Reshaping a nanobody against a putative phosphoesterase

The surface this nanobody covers is a mostly helical patch on a putative phosphoesterase or phosphohydrolase. One helical stretch presents a row of largely polar and charged side chains, a neighboring one mixes acidic and hydrophobic residues, and loops form the rim. All structures and outcomes described here are computed predictions, and none comes from an assay.

Target sequence: MTPPIFFMSDTHFDSERTWTYSRRPFASVADMNQHMLKAINKLPKNSVLWHLGDWGKFEFVEAIRSDIQVQLVMGNWDEDAYKATGLSFEAWRDKLLGMGFAAVYEHPLVLPISNDESYWLCHKPSERNPGYFNLFGHIHRCMLAKANGLNVGVDQHFYAPISLDTVRFWRNAIENHYDEEVWME

Starting nanobody: EVQLVESGGGLVQPGGSLRLSCTTSTSILSFHVVGWYRQAPGKQRELVASIFSGGIKNYADSMKGRFTISRDNARNTVFLEMNNLTTEDTAVYYCNAVDLDGEDDAEDYWGQGTQVTVSS

Computed backbone of the complex, before any changes:
Amino acid sequence: MTPPIFFMSDTHFDSERTWTYSRRPFASVADMNQHMLKAINKLPKNSVLWHLGDWGKFEFVEAIRSDIQVQLVMGNWDEDAYKATGLSFEAWRDKLLGMGFAAVYEHPLVLPISNDESYWLCHKPSERNPGYFNLFGHIHRCMLAKANGLNVGVDQHFYAPISLDTVRFWRNAIENHYDEEVWME
Amino acid sequence: EVQLVESGGGLVQPGGSLRLSCTTSTSILSFHVVGWYRQAPGKQRELVASIFSGGIKNYADSMKGRFTISRDNARNTVFLEMNNLTTEDTAVYYCNAVDLDGEDDAEDYWGQGTQVTVSS
């Protein structure tokens, strides 16, 4: 069976700064953590979760069911944490794999779904690839969509992962139904 | 039926310590998370600390350094060690366990609560 695919970013687990400055609607950072972990753990068995960066406290992956394959694409906070260690990328990645991540990607990449469907995965909107429909994070509540991409950050999606079917819905809407008034600068 | 039984509450002087226990009728590891909430009179129930099945611990910021959550898997018991208590810690403390069955049938289980009173 093809595993269900989900997307999210910018969880910022255990970050008081992000909870405060993004005005996340939780009574505490601990409530924020527990809400998002519950949302992840309700995913179907053997789901693949693409997290497009700014994870927060990496040890929180230990609270996620082992059958959920968490694929991390690094954001700027993840890169800062990595560089603070002084480790090679491979050694740092192996530490994260040991915590329970299924994969860690240092750079943006293509996610192929089929011969006719693929997505560019990146953390920052500036890392978008014009040849693809892009999935990104970083900008929190600032914008849900760009003309060629969708923000998968939790601040736009009720602090939960979104399904590939939801991504397909938004892609169709962005590519086919909205006019230039949405995208004008 | 899942039952949670709290114990260890009582009256303590400011600066004192208490250890709360929550014993579950089923395996503690079958729950996604087990934790402690508290509710003072006139206030909303608030999360104090929780421990996930994998062992990661989650603390409200005001509790860090004073409270420690732990578990004994063989006894199906979760503990809350509370140190340096103040009158602001006076509340009913509730054990909570969440069972995620992989569907929308998530079950929240609550104990009846144990009173903690910090008073001179």

Residues are numbered sequentially along each chain, without an antibody scheme. At the start, the binder's CDR1 loop meets target Gln34 and Asn41, CDR2 spans both helical stretches, and CDR3 reaches target Lys38 and Asn41. In each trial, a script makes a swap in the template, meaning the best binder so far.

1. Q: Leu100 in the binder's CDR3 rests against target Asn41. What does p.Leu100Tyr do? A: It ranks about the same, and the template is unchanged. Tyrosine reaches target Lys38, Lys42 and Arg65 as well as Asn41, but other contacts shift, and binder His32 and Tyr37 lose their hydrogen bonds to the target. The gains and losses may cancel.

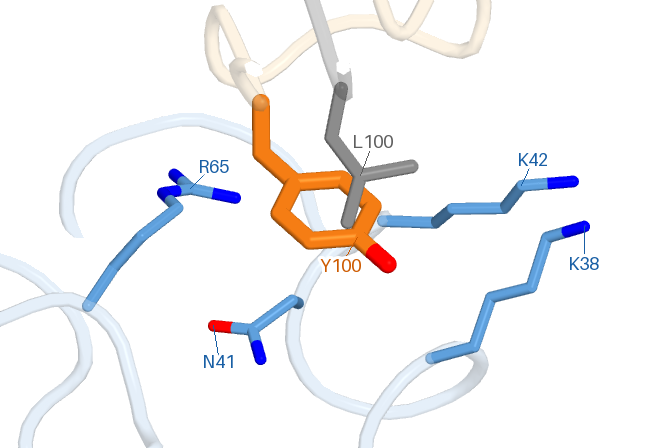
The p.Leu100Tyr swap, with the old side chain in gray, the new one in orange, and target Lys38, Asn41, Lys42 and Arg65 in blue. Throughout, dashed lines are the polar contacts of just the one model drawn; only those that persist from model to model count as bonds in the text.

2. Q: Phe52 in CDR2 lies against target Gln34, Leu37 and Ala63. How does p.Phe52Leu fare? A: It is strongly disfavored by the calculation and is dropped. No reliable arrangement of the complex emerges, so there are no new contacts to read. Leucine is still hydrophobic, which suggests that this spot needs the size or flat face of the ring.

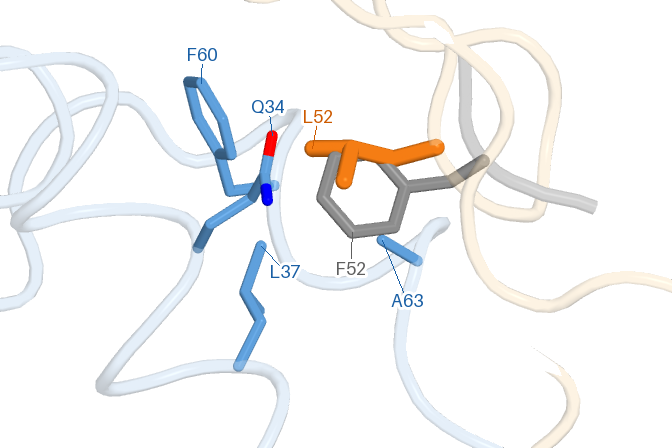
The p.Phe52Leu swap beside target Gln34, Leu37, Phe60 and Ala63.

3. Q: Asn58 in CDR2 hydrogen-bonds to target Asn33 and the backbone of Ala30, and touches Ala30 and Phe60. What follows from p.Asn58Asp? A: The design ranks far worse, so asparagine stays. The binder can no longer be placed with confidence. Aspartate has nearly the same shape, but its side chain cannot donate a hydrogen bond and brings negative charge to an already acidic area. Either could be responsible.

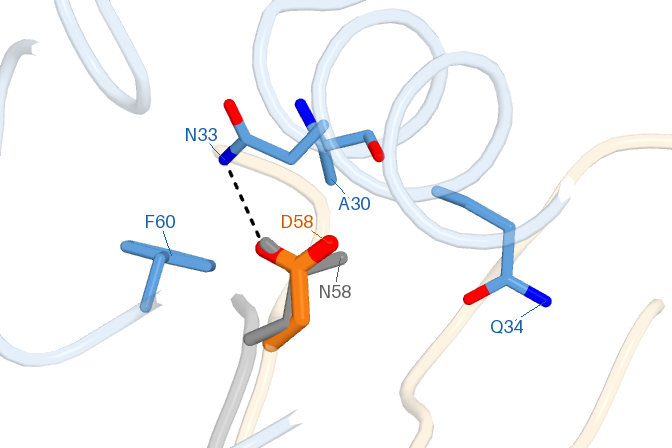
The p.Asn58Asp swap with target Ala30, Asn33, Gln34 and Phe60.

4. Q: Val33 in CDR1 touches target Gln34. Does p.Val33Leu change the ranking? A: Not appreciably, and the template keeps valine. Leucine touches the same residue, so its extra carbon finds no new partner. The salt bridge from binder Asp108 to target Lys38 disappears without an evident cost.

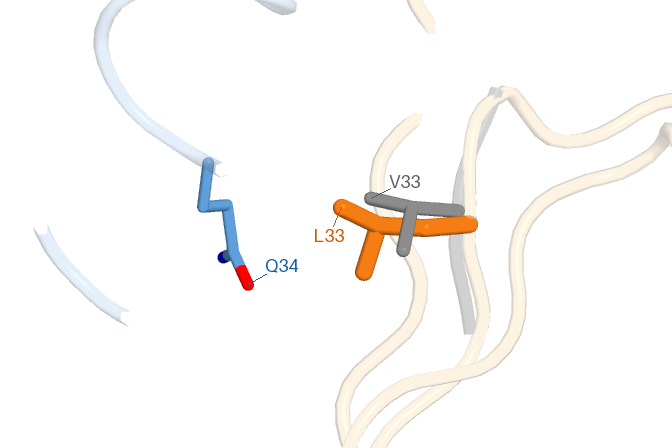
The p.Val33Leu swap next to target Gln34.

5. Q: Ile56 in CDR2 sits on target Glu59, Phe60 and Ala63. What comes of p.Ile56Phe? A: It is predicted to stabilize the complex, and this design becomes the template. Phenylalanine keeps those contacts and adds target Glu62, probably because its ring covers more of the helix. Elsewhere, target Gln34 trades a hydrogen bond with binder Tyr37 for one with binder Asn58 and meets binder Leu47, while binder Asp61 comes near the like charge of target Asp14.

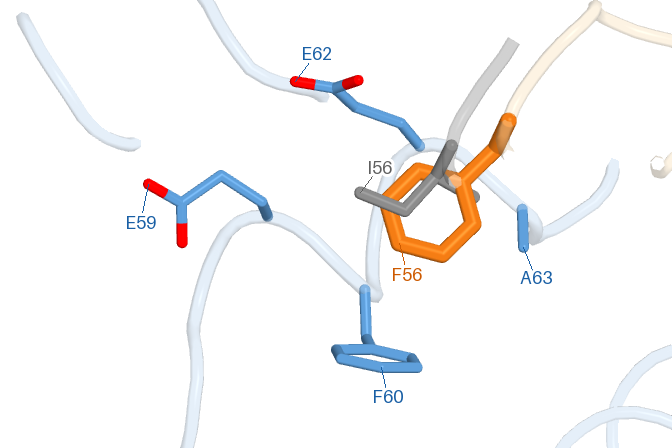
The p.Ile56Phe swap with target Glu59, Phe60, Glu62 and Ala63.

6. Q: His32 in CDR1 touches target Asn41 and hydrogen-bonds to it. How does p.His32Asn compare? A: It outperforms the template in silico and is carried forward. Asparagine makes the same kinds of contact with the same partner, so the contacts do not explain the gain. A compact amide may simply fit more comfortably than a ring.

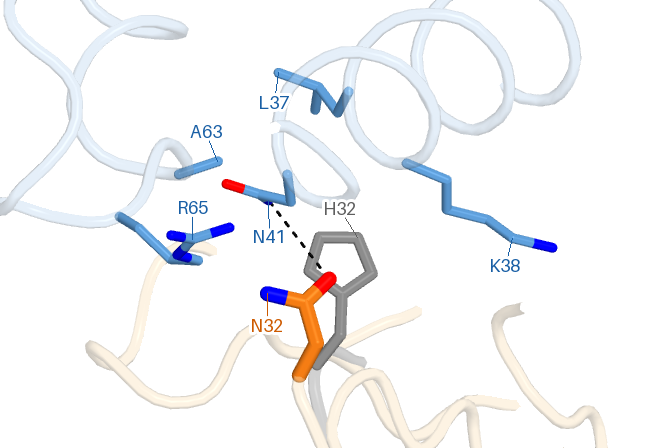
The p.His32Asn swap among target Leu37, Lys38, Asn41, Ala63 and Arg65.

7. Q: With Asn32 and Phe56 in the binder, its Phe52 contacts target Leu37 and Ala63. What does p.Phe52Leu do in this setting? A: It again gives a far poorer predicted binder and is discarded. The modelled placement is too uncertain to interpret. The gains elsewhere apparently cannot make up for losing this ring.

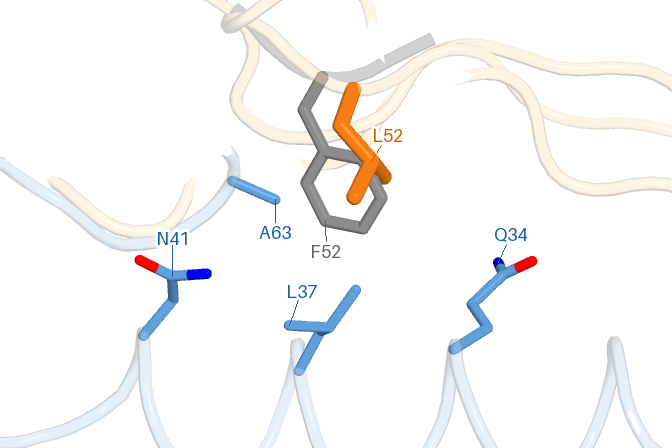
The p.Phe52Leu swap with target Gln34, Leu37, Asn41 and Ala63.

8. Q: Binder Val33 now only grazes target Gln34 and Lys38. What is the effect of p.Val33His? A: It ranks worse and is not kept. Histidine forms a hydrogen bond to target Gln34, while binder Val98 loses touch with target Lys38. The rigid ring may be awkward to accommodate here, though the contacts alone do not settle the cause.

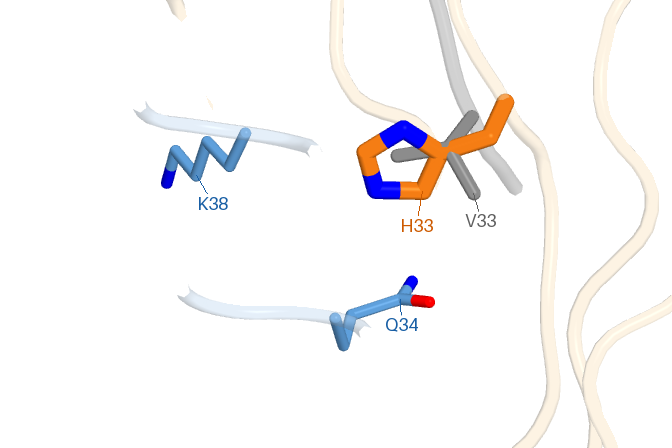
The p.Val33His swap beside target Gln34 and Lys38.

9. Q: Binder Phe56 covers target Glu59, Phe60, Glu62 and Ala63. How does p.Phe56Ser turn out? A: It underperforms in silico by a wide margin, and the template stands. The calculation finds no dependable way to seat the binder. Small, polar serine presumably leaves bare most of the surface that the ring covers.

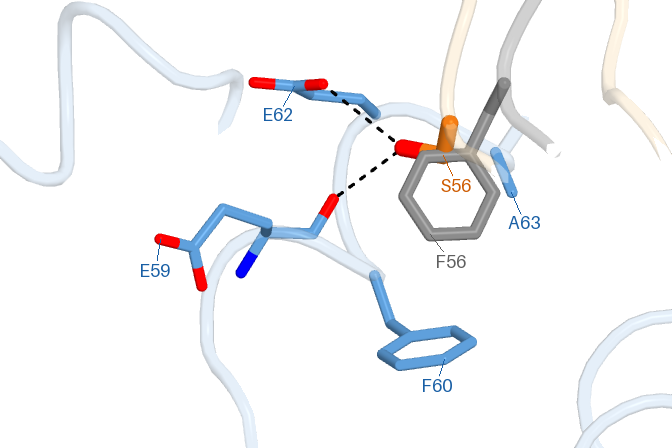
The p.Phe56Ser swap with target Glu59, Phe60, Glu62 and Ala63.

10. Q: Starting from the same Phe56 contacts along the target helix, what about p.Phe56Val? A: This swap is disfavored by the calculation, though less severely than serine, and phenylalanine remains. Valine touches target Phe60, Glu62 and Ala63 but misses Glu59. Binder Asp61 also moves away from target Asp14, yet any relief from repulsion seems too little to offset the smaller hydrophobic surface.

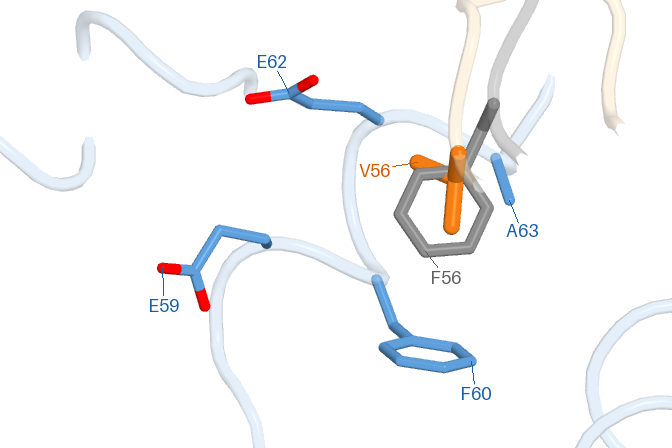
The p.Phe56Val swap beside target Glu59, Phe60, Glu62 and Ala63.

11. Q: Ala106 in CDR3 leans on target Lys42. Where does p.Ala106Val land? A: Roughly level with the template, which keeps alanine. Valine meets the same lysine and nothing else, so the added bulk appears to have little to do.

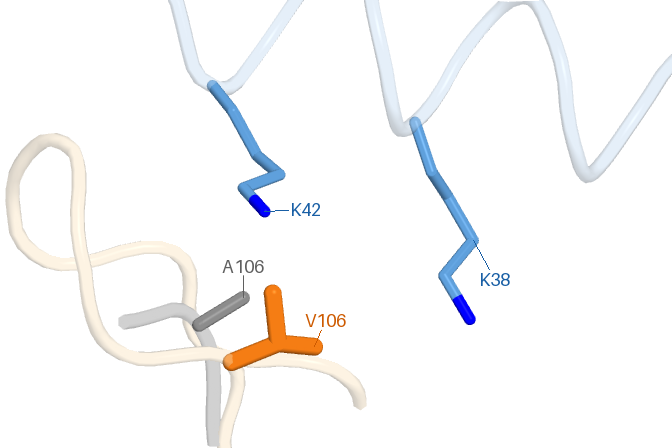
The p.Ala106Val swap near target Lys38 and Lys42.

12. Q: Binder Val33 lightly brushes target Gln34 and Lys38. What happens with p.Val33Asn? A: The ranking is essentially unchanged, and valine stays. Asparagine hydrogen-bonds to target Gln34, while binder Val98 and Leu100 lose contact with target Lys38 and Lys42, respectively. Histidine shares that bond and the Val98 loss, so its poorer showing more likely reflects its shape.

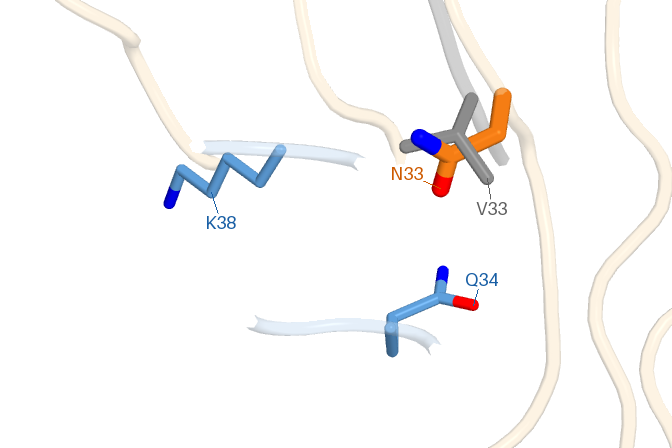
The p.Val33Asn swap with target Gln34 and Lys38.

13. Q: Binder Asn58 now touches target Ala30 and hydrogen-bonds to its backbone, as well as to target Asn33 and Gln34. How does p.Asn58Gln do? A: It performs much like the template and is not adopted. Glutamine preserves these bonds and also touches target Phe60. Set beside the aspartate result, this suggests that a neutral amide matters more than exact length.

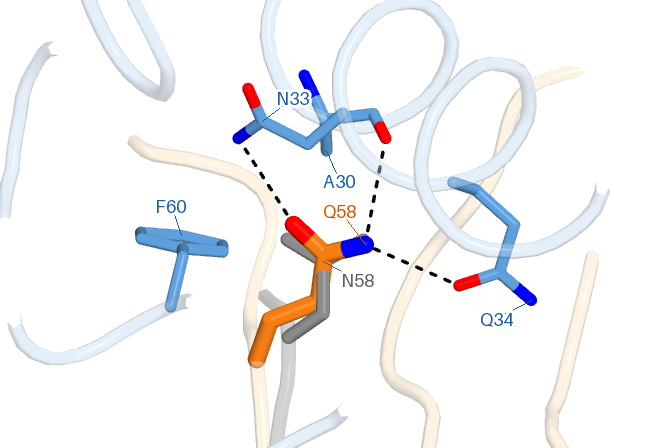
The p.Asn58Gln swap among target Ala30, Asn33, Gln34 and Phe60.

14. Q: Val98 in CDR3 contacts target Lys38. What does p.Val98Phe bring? A: A better predicted binder, which takes over as the template. Phenylalanine spans target Lys38 and Lys42, about a helical turn apart. Lysine has a long hydrocarbon stem beneath its charged tip, and a ring can interact favorably with either part, which plausibly explains the gain.

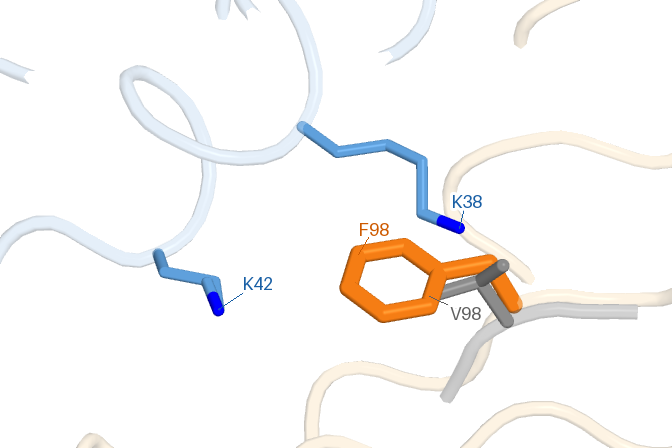
The p.Val98Phe swap beside target Lys38 and Lys42.

15. Q: Binder Phe56 still lies across target Glu59, Phe60, Glu62 and Ala63. What is the result of p.Phe56Trp? A: It is predicted to destabilize the complex and is set aside. Despite its size, tryptophan loses target Glu59 and keeps the rest, just as valine does. Of the residues tried here, only phenylalanine is seen to reach both glutamates, so fit probably counts for more than bulk.

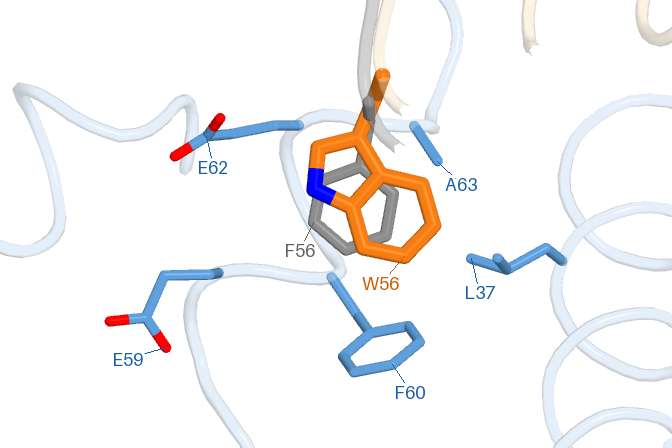
The p.Phe56Trp swap with target Leu37, Glu59, Phe60, Glu62 and Ala63.

16. Q: Glu103 in CDR3 touches Pro44 in a target loop. How does p.Glu103Asp rank? A: About the same, so glutamate is retained. The shorter aspartate makes no consistent contact with the target, which implies that this touch at the rim contributes little.

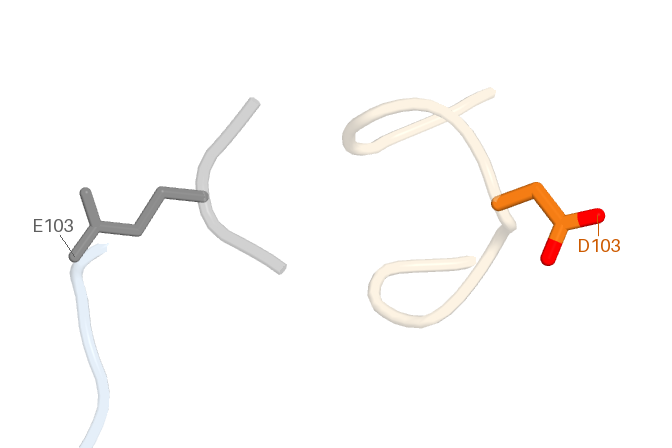
The p.Glu103Asp swap, with the old binder overlaid on the new pose and no target residue near enough to draw.

17. Q: Binder Val33 remains in glancing contact with target Gln34 and Lys38. What does the calculation make of p.Val33Ala? A: It shows no clear preference, and the template is unchanged. Alanine just skims target Gln34, which binder Phe52 now touches again. Valine's extra methyl groups seem to add little to the interface.

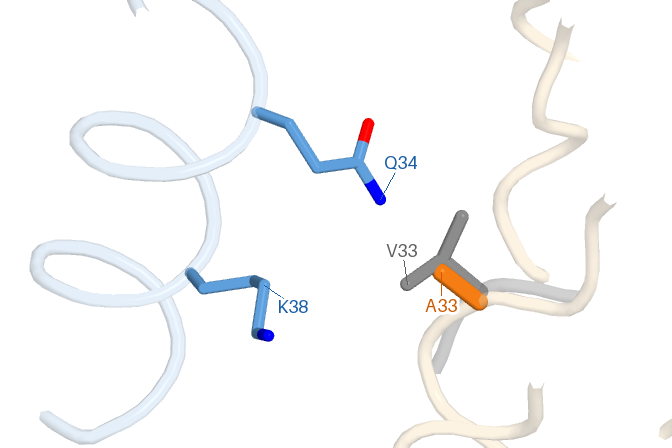
The p.Val33Ala swap near target Gln34 and Lys38.

The best design overall carries p.His32Asn/p.Ile56Phe/p.Val98Phe. It ranks far better than the starting nanobody, and its interface is predicted with confidence.

Final nanobody: EVQLVESGGGLVQPGGSLRLSCTTSTSILSFNVVGWYRQAPGKQRELVASIFSGGFKNYADSMKGRFTISRDNARNTVFLEMNNLTTEDTAVYYCNAFDLDGEDDAEDYWGQGTQVTVSS

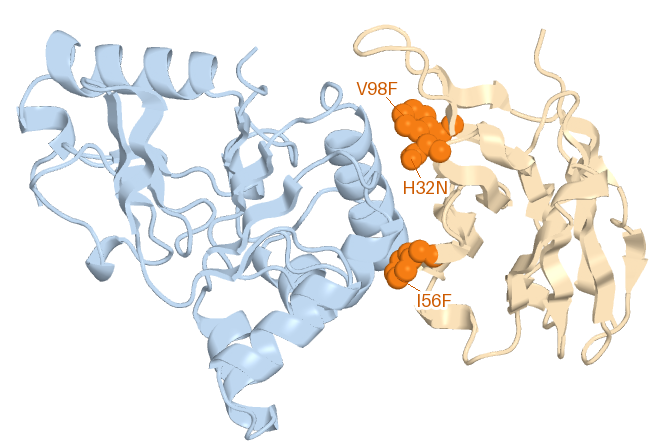
The whole final complex, with the target in pale blue, the binder in pale orange and the side chains that differ from the start as orange spheres.

Against this target, the predictions favor aromatic rings laid on the helices, supported by neutral hydrogen-bonding groups. CDR2 appears to carry the core of the interface. Binder position 52 does best with phenylalanine against target Leu37 and Ala63, and position 56 with phenylalanine across target Glu59, Phe60, Glu62 and Ala63. Binder position 58 calls for an amide, either asparagine or glutamine, to bond with target Asn33, Gln34 and the Ala30 backbone. Beyond that core, the calculation prefers asparagine at binder position 32, facing target Asn41, and phenylalanine at 98, over target Lys38 and Lys42.

The predictions argue against leucine at binder position 52, aspartate at 58, histidine at 33, and either smaller side chains or tryptophan at 56. Position 33 otherwise accepts alanine, leucine or asparagine, and the swaps tried at 100, 103 and 106 make little difference. An added contact or hydrogen bond does not by itself improve predicted binding, so the favored approach is to preserve the CDR2 rings and amide and match side-chain shape to the surface around them.